The target is the small subunit of assimilatory nitrite reductase [NAD(P)H] from Pseudomonadota. The site is a largely hydrophobic patch formed by β-strands and their neighbouring loops.

Target sequence: MSTSHWTPVCTQSEIPALGARRVRRPDGVDIALFRTASDRIYALLDRCPHKGGPLSQGIVFGESVACPLHNWTIRLDDGRAQAPDEGCTPAFAVKVEGEQVYLRSDQLHASITEMHAAHCDGAACASAD

The starting design is an 86-residue minibinder: SLEALLEALLRGEITFEQFLEALRRMMREVRADEEEARYFRVMMKAFAREYYGMDEEELSDEQWFDIMRDMREFYREVEREKAAQQ

The two are predicted to dock like this:
């Protein structure tokens, strides 16, 4: 269990409105930071649950992102595909203080398997494809 | 209606430029996320036909990315216009 829990990753202004910015991870699978029209910041694994499309290249709308490979709507707050589609990609905790955007340090450094199990498996997320 | 606009385009009754201008006007009035998602699905059908003469199921991944980039820019412009109209 870690006692220092947040890593600064960028400023809010570095994330385009209705867009995304990628945060590199050591294992090469990135995190997408999204900024909505209401300036809320969300973080998902940059990998659509359908076919692995880079969600950072999709269309941010409302509190969702449309995946660039087949237009699946993925909710930004929990990484789940909107019905009738299925699937989940890990969501990462975000903290914003002033202009500074933080990710939880333990999540940033966790393996994809650990993040998927912690975030997706508890809601009976299917191992699709 | 959105479906009627798409049909007019597909039948050749309007040009793609006319389709986009009408779509822009309609999207300025849209406020619900589910409705915007429906517009993205219609746009994909229209762009696939206009750019490549294909149904969306026939597109390669690269063609999807190219279309999505243009759709994203179109949507961002609509949202800027909404904000300016407050």

Helix 3 of the binder lies against target Phe61 and reaches Ile59, Glu63 and Asn71. Helix 4 runs from the target's Pro68–His70 loop, across Ile59, to Leu18. All structures and binding effects here come from computation, not measurement. Each trial is compared with the parent, meaning the best design so far, and a mutation is carried forward only if it improves on that parent.

Trial 1, Met71Val, reads as a loss for predicted binding. Binder Met71, in helix 4, rests against target Ile59, and valine keeps that contact, so the contacts alone do not explain the result. The shorter, β-branched side chain may fill the space less well or suit the helix less.

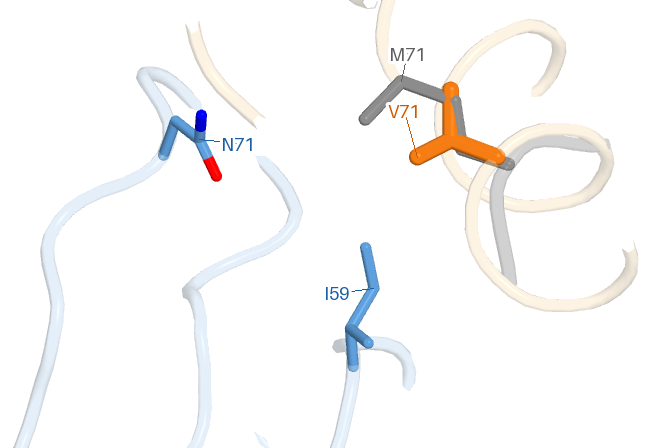
Met71Val beside target Ile59 and Asn71, with the old side chain in gray, the new one in orange and target residues in blue. Each close-up shows one of several predicted models, with close polar atoms joined by dashes; the description keeps to bonds found in a majority of the models.

Given Arg76Ile in trial 2, the binder is expected to bind about as well as the parent. Arg76, in helix 4, lies against target Leu18 and hydrogen-bonds to its backbone. Isoleucine keeps the packing but cannot make the bond, and binder Arg72 also loses its hydrogen bond to the target's Gln57 backbone. Either these bonds contribute little, or the nonpolar contact with Leu18 makes up for them.

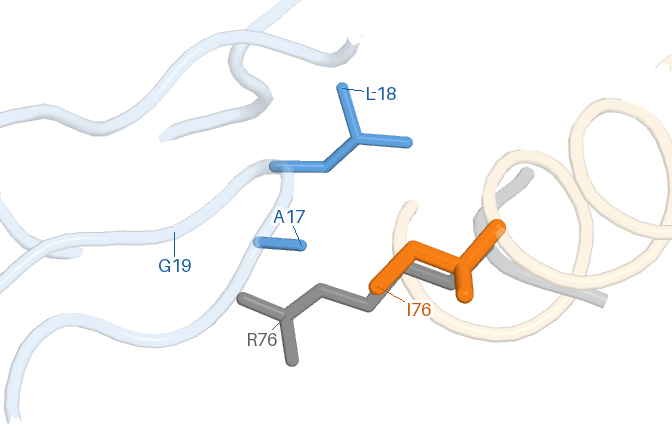
Arg76Ile with target Ala17, Leu18 and Gly19.

Trial 3 is Arg76Tyr; relative to the parent, predicted binding deteriorates. Tyrosine retains both the packing against target Leu18 and the bond to its backbone, while binder Arg72 gains a hydrogen bond to the backbone of target Gly58. Nothing in these contacts accounts for the loss, though a rigid ring may be harder to accommodate than arginine or isoleucine.

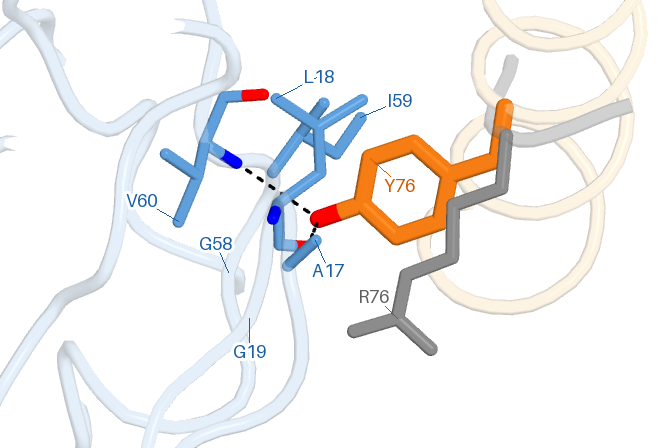
Arg76Tyr with target Ala17 to Gly19 and Gly58 to Val60.

With Phe40Ser in trial 4, modelled binding appears greatly diminished. Binder Phe40, in helix 3, sets its ring against target Ile59 and Phe61, and its backbone hydrogen-bonds to target Asn71. The serine variant cannot be placed on the target with confidence. A small polar side chain presumably leaves a gap in a hydrophobic cluster that holds the helix in position.

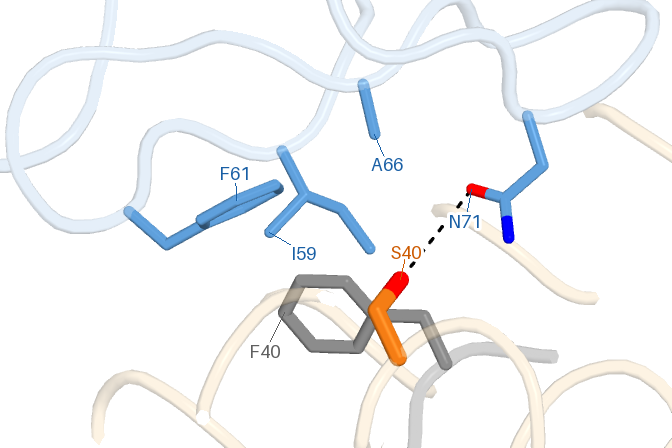
Phe40Ser with target Ile59, Phe61, Ala66 and Asn71.

The short version for trial 5, Phe65Met: better predicted binding. Binder Phe65, in helix 4, contacts target Pro54, Pro68 and Leu69. Methionine keeps these partners and also reaches Gln57. Its flexible, nonpolar chain may follow the uneven loop surface more closely than a flat ring can. Phe65Met is carried forward in the new parent.

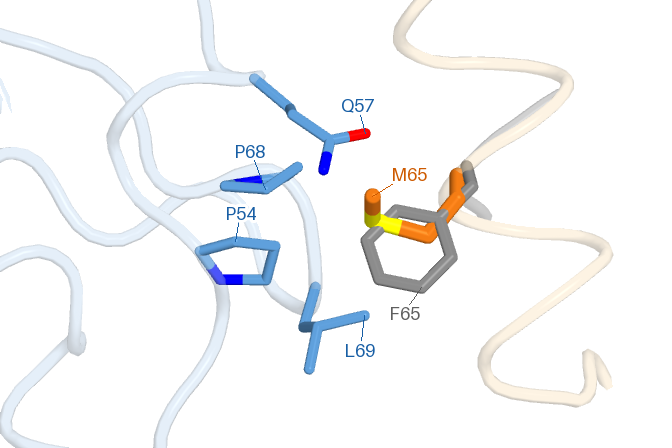
Phe65Met among target Pro54, Gln57, Pro68 and Leu69.

Trial 6, Met68Ala, comes out as a loss for computed binding. Binder Met68, in helix 4, spans target Ile59, Ala66 and Pro68, whereas alanine reaches only Pro68. Elsewhere, binder Trp64 loses touch with target Asn71, and binder Glu36 gains contact with target Phe61. Alanine suits a helix well, so the cost probably comes from the hydrophobic surface left uncovered.

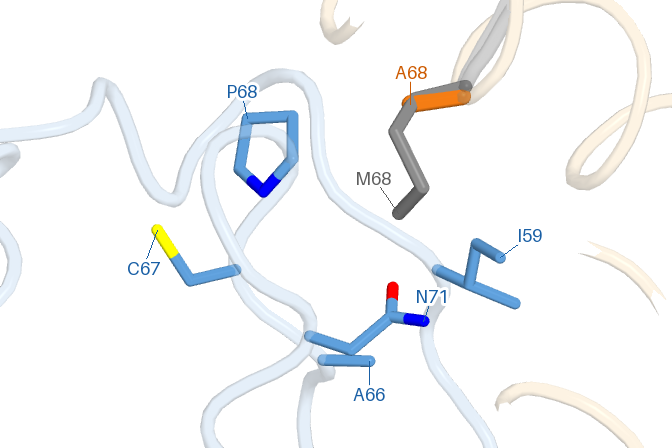
Met68Ala with target Ile59, Ala66, Cys67, Pro68 and Asn71.

If the binder is given Tyr75Leu, as in trial 7, it is predicted to bind far worse. Tyr75 extends from helix 4 onto target Ile59 and Phe61, the same pair that binder Phe40 covers from helix 3. With leucine, no reliable bound arrangement emerges. Hydrophobicity alone seems insufficient here, and the reach or flat face of tyrosine may be what matters.

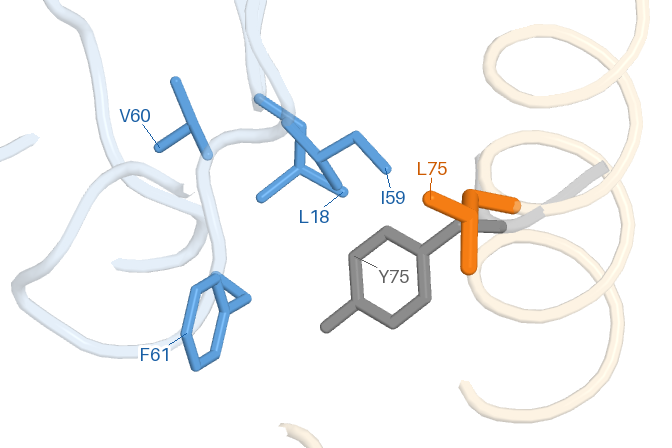
Tyr75Leu laid onto the parent's pose, with target Leu18, Ile59, Val60 and Phe61.

Trial 8 is Asp61Val; against the parent, computed binding deteriorates sharply. Binder Asp61, early in helix 4, sits against target Leu69. Valine hardly reaches that leucine, although it is the more hydrophobic residue, and a gained contact between binder Glu36 and target Phe61 does not compensate. Aspartate often stabilizes the first turn of a helix, so the mutation may disturb local structure as well as packing.

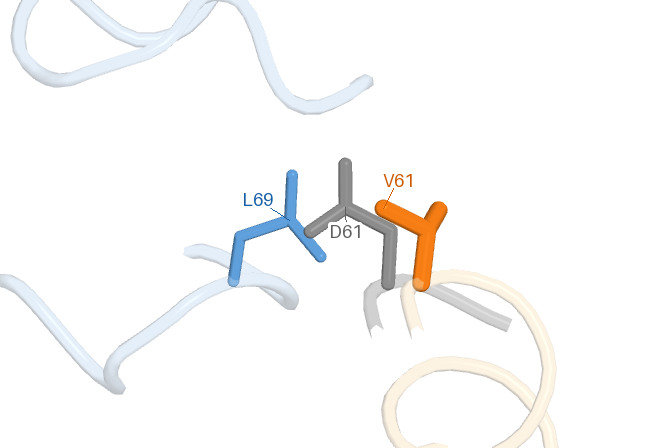
Asp61Val beside target Leu69.

In the presence of Phe40Val, trial 9, predicted binding appears much weaker. Valine still touches target Phe61 but loses Ile59 and the backbone hydrogen bond to Asn71. Nearby, binder Asp33 trades target Phe61 for Gly62 and a bond to the Glu63 backbone, while binder Glu36 picks up Phe61. Together with the serine result, this suggests that helix 3 needs a large side chain at position 40 to seat properly.

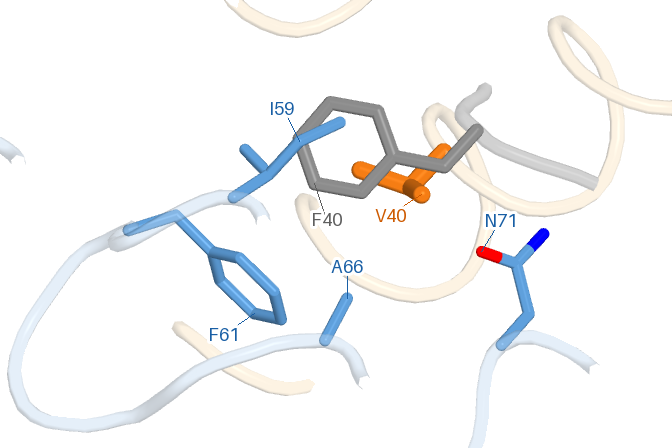
Phe40Val with target Ile59, Phe61, Ala66 and Asn71.

In brief, for Asp33Thr in trial 10: essentially no change in predicted binding. In this parent, Asp33 of helix 3 simply leans on target Phe61, and threonine does the same. That contact apparently does not depend on a negative charge. The parent keeps its aspartate.

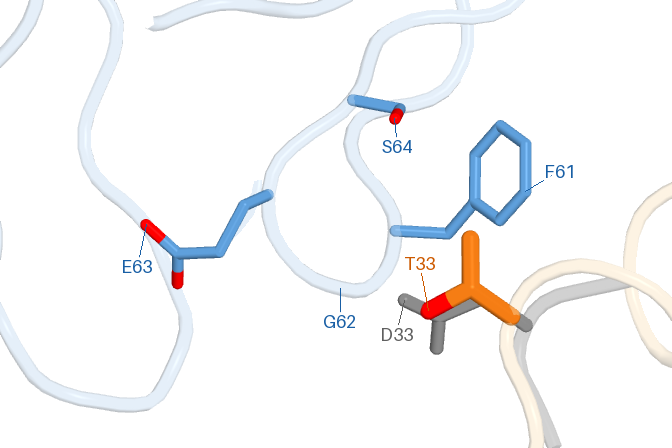
Asp33Thr with target Phe61, Gly62, Glu63 and Ser64.

Trial 11, Asp61Ala, amounts to a large loss for modelled binding. Alanine only grazes target Leu69, and binder Met65, a helical turn away, loses its contacts with target Gln57 and Pro68. Since alanine fares poorly as valine does, β-branching cannot be the whole explanation. Asp61 may help position this end of helix 4 against the target's loops.

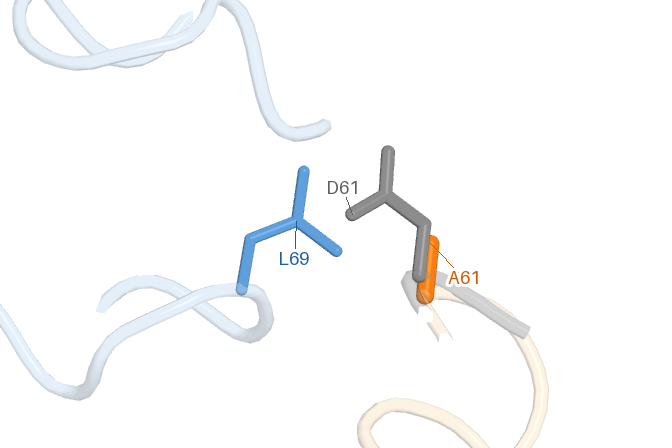
Asp61Ala beside target Leu69.

Given Asp61Ser in trial 12, the binder is expected to bind the target worse. Serine also makes only marginal contact with target Leu69, yet the penalty is smaller than with valine or alanine, a difference the contacts leave unexplained. A small polar residue may preserve some of aspartate's role near the start of the helix.

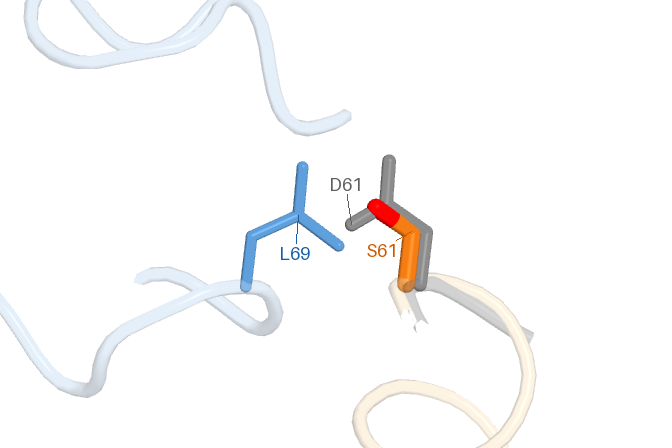
Asp61Ser beside target Leu69.

Trial 13 is Trp64Tyr; relative to the parent, predicted binding stays about the same. Binder Trp64, in helix 4, covers target Leu69, His70 and Asn71, and tyrosine adds Pro68 to these. Binder Met68 gains target Asn71, and binder Asp33 gains target Gly62 and a bond to the Glu63 backbone, while binder Met65 loses target Gln57. Either aromatic ring seems to serve, and the added contacts bring no net benefit.

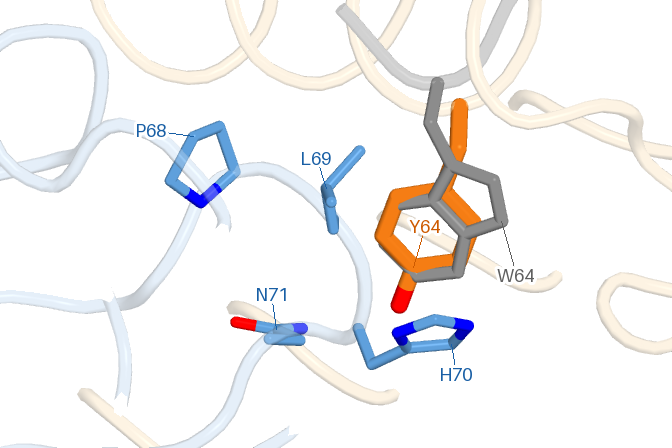
Trp64Tyr with target Pro68, Leu69, His70 and Asn71.

With Arg72Ile in trial 14, computed binding appears severely diminished. Binder Arg72, in helix 4, lies along target Ile59 and hydrogen-bonds to the Gln57 backbone. The isoleucine variant has no dependable placement on the target. The same bond disappears in trial 2 without a net penalty, so arginine's length, charge or packing may matter more than that bond alone.

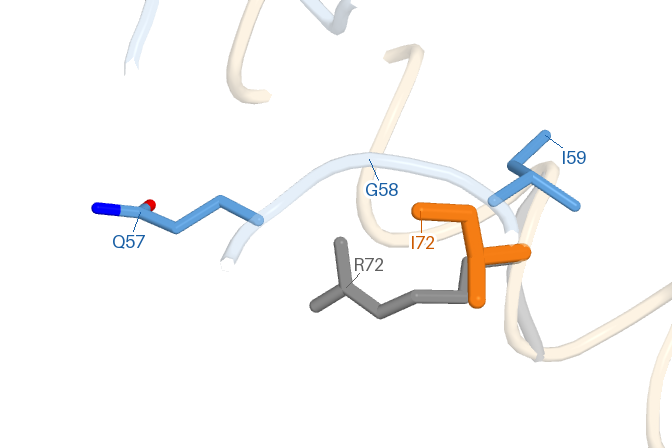
Arg72Ile laid onto the parent's pose, with target Gln57, Gly58 and Ile59.

The short version for trial 15, Asp33Glu: stronger predicted binding. The parent's Asp33 touches only target Phe61. Glutamate, longer by a methylene, keeps that contact, adds Gly62, and hydrogen-bonds to Ser64 and the backbone of Glu63. As the charge is unchanged, the gain plausibly comes from extra reach, which brings the carboxylate to hydrogen-bond donors around this turn of the target. Asp33Glu joins Phe65Met in the parent.

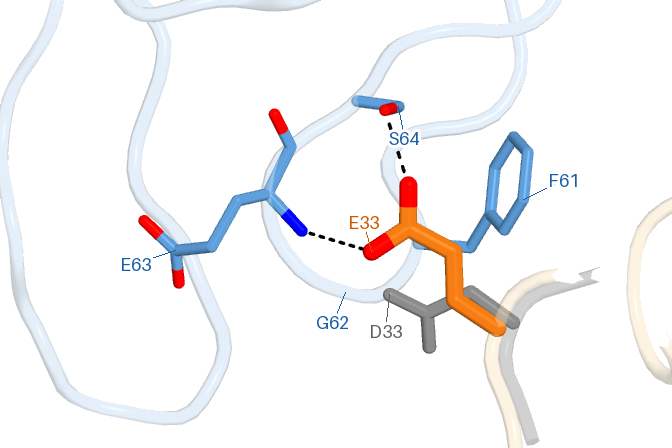
Asp33Glu with target Phe61, Gly62, Glu63 and Ser64.

Trial 16, Met68Thr, is close to a non-event for modelled binding. Threonine gives up methionine's contact with target Ala66 but holds Ile59 and Pro68, and it adds a hydrogen bond to the Pro68 backbone. Alanine, tried in the previous parent, has neither the Ile59 contact nor this bond, so either could explain why threonine is tolerated. Met68 stays.

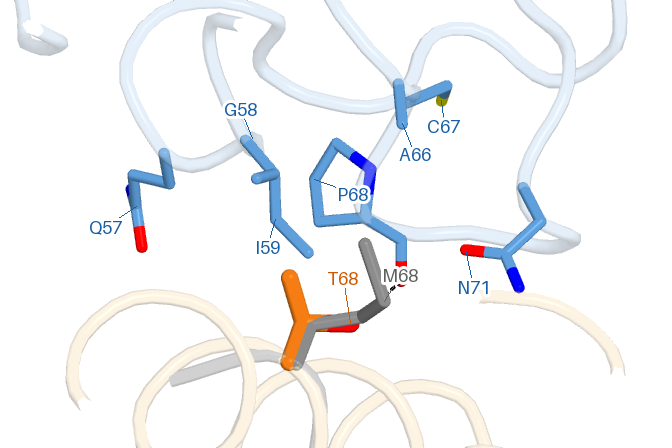
Met68Thr with target Gln57 to Ile59, Ala66 to Pro68, and Asn71.

If the binder is given Glu79Gly, as in trial 17, it is predicted to bind less well. Glu79, late in helix 4, rests on target Leu18, whereas glycine makes no lasting contact with the target. Binder Tyr75 now touches Leu18, and the backbone bond from binder Phe40 to target Asn71 is lost. Both the missing side chain and glycine's tendency to loosen a helix may contribute.

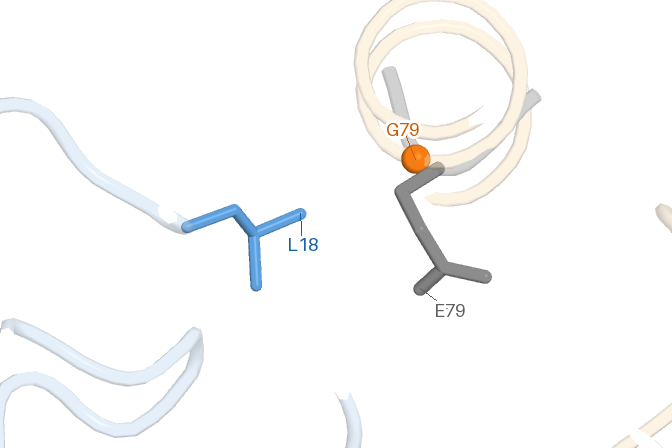
Glu79Gly beside target Leu18.

The best design overall is Asp33Glu/Phe65Met, which is predicted to bind better than the starting design and has a confidently modelled interface.

Final sequence: SLEALLEALLRGEITFEQFLEALRRMMREVRAEEEEARYFRVMMKAFAREYYGMDEEELSDEQWMDIMRDMREFYREVEREKAAQQ

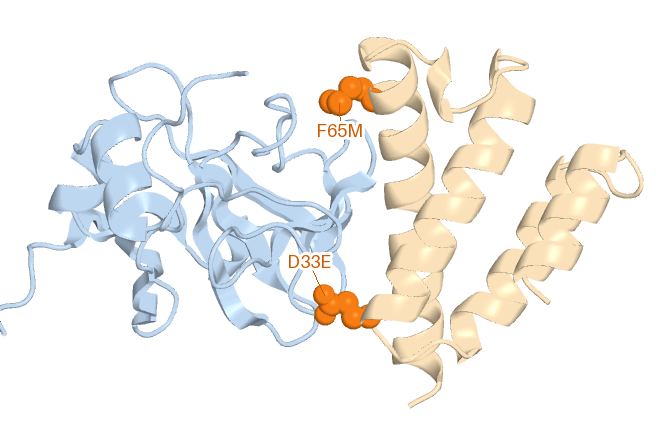
The whole final complex, with the target in pale blue, the binder in pale orange and the side chains that differ from the start as orange spheres.

Against this target, the predictions favor a binder that covers target Ile59 and Phe61 with large side chains. Binder Phe40 and Tyr75 provide aromatic rings over both, while the long chains of Arg72 and Met71 add cover on Ile59. At the target's Pro68–His70 loop, the favored binder residues are aspartate at 61, an aromatic such as tryptophan or tyrosine at 64, a flexible methionine at 65, and methionine or threonine at 68. At the edges, glutamate at binder position 33 reaches hydrogen-bond partners on target Glu63 and Ser64, while Glu79 and either arginine or isoleucine at 76 cover target Leu18.

The predictions argue against smaller, nonaromatic residues at binder positions 40 and 75, shorter β-branched ones at 71 and 72, and replacing Asp61, especially with a nonpolar residue. They also disfavor alanine at 68, tyrosine at 76 and glycine at 79.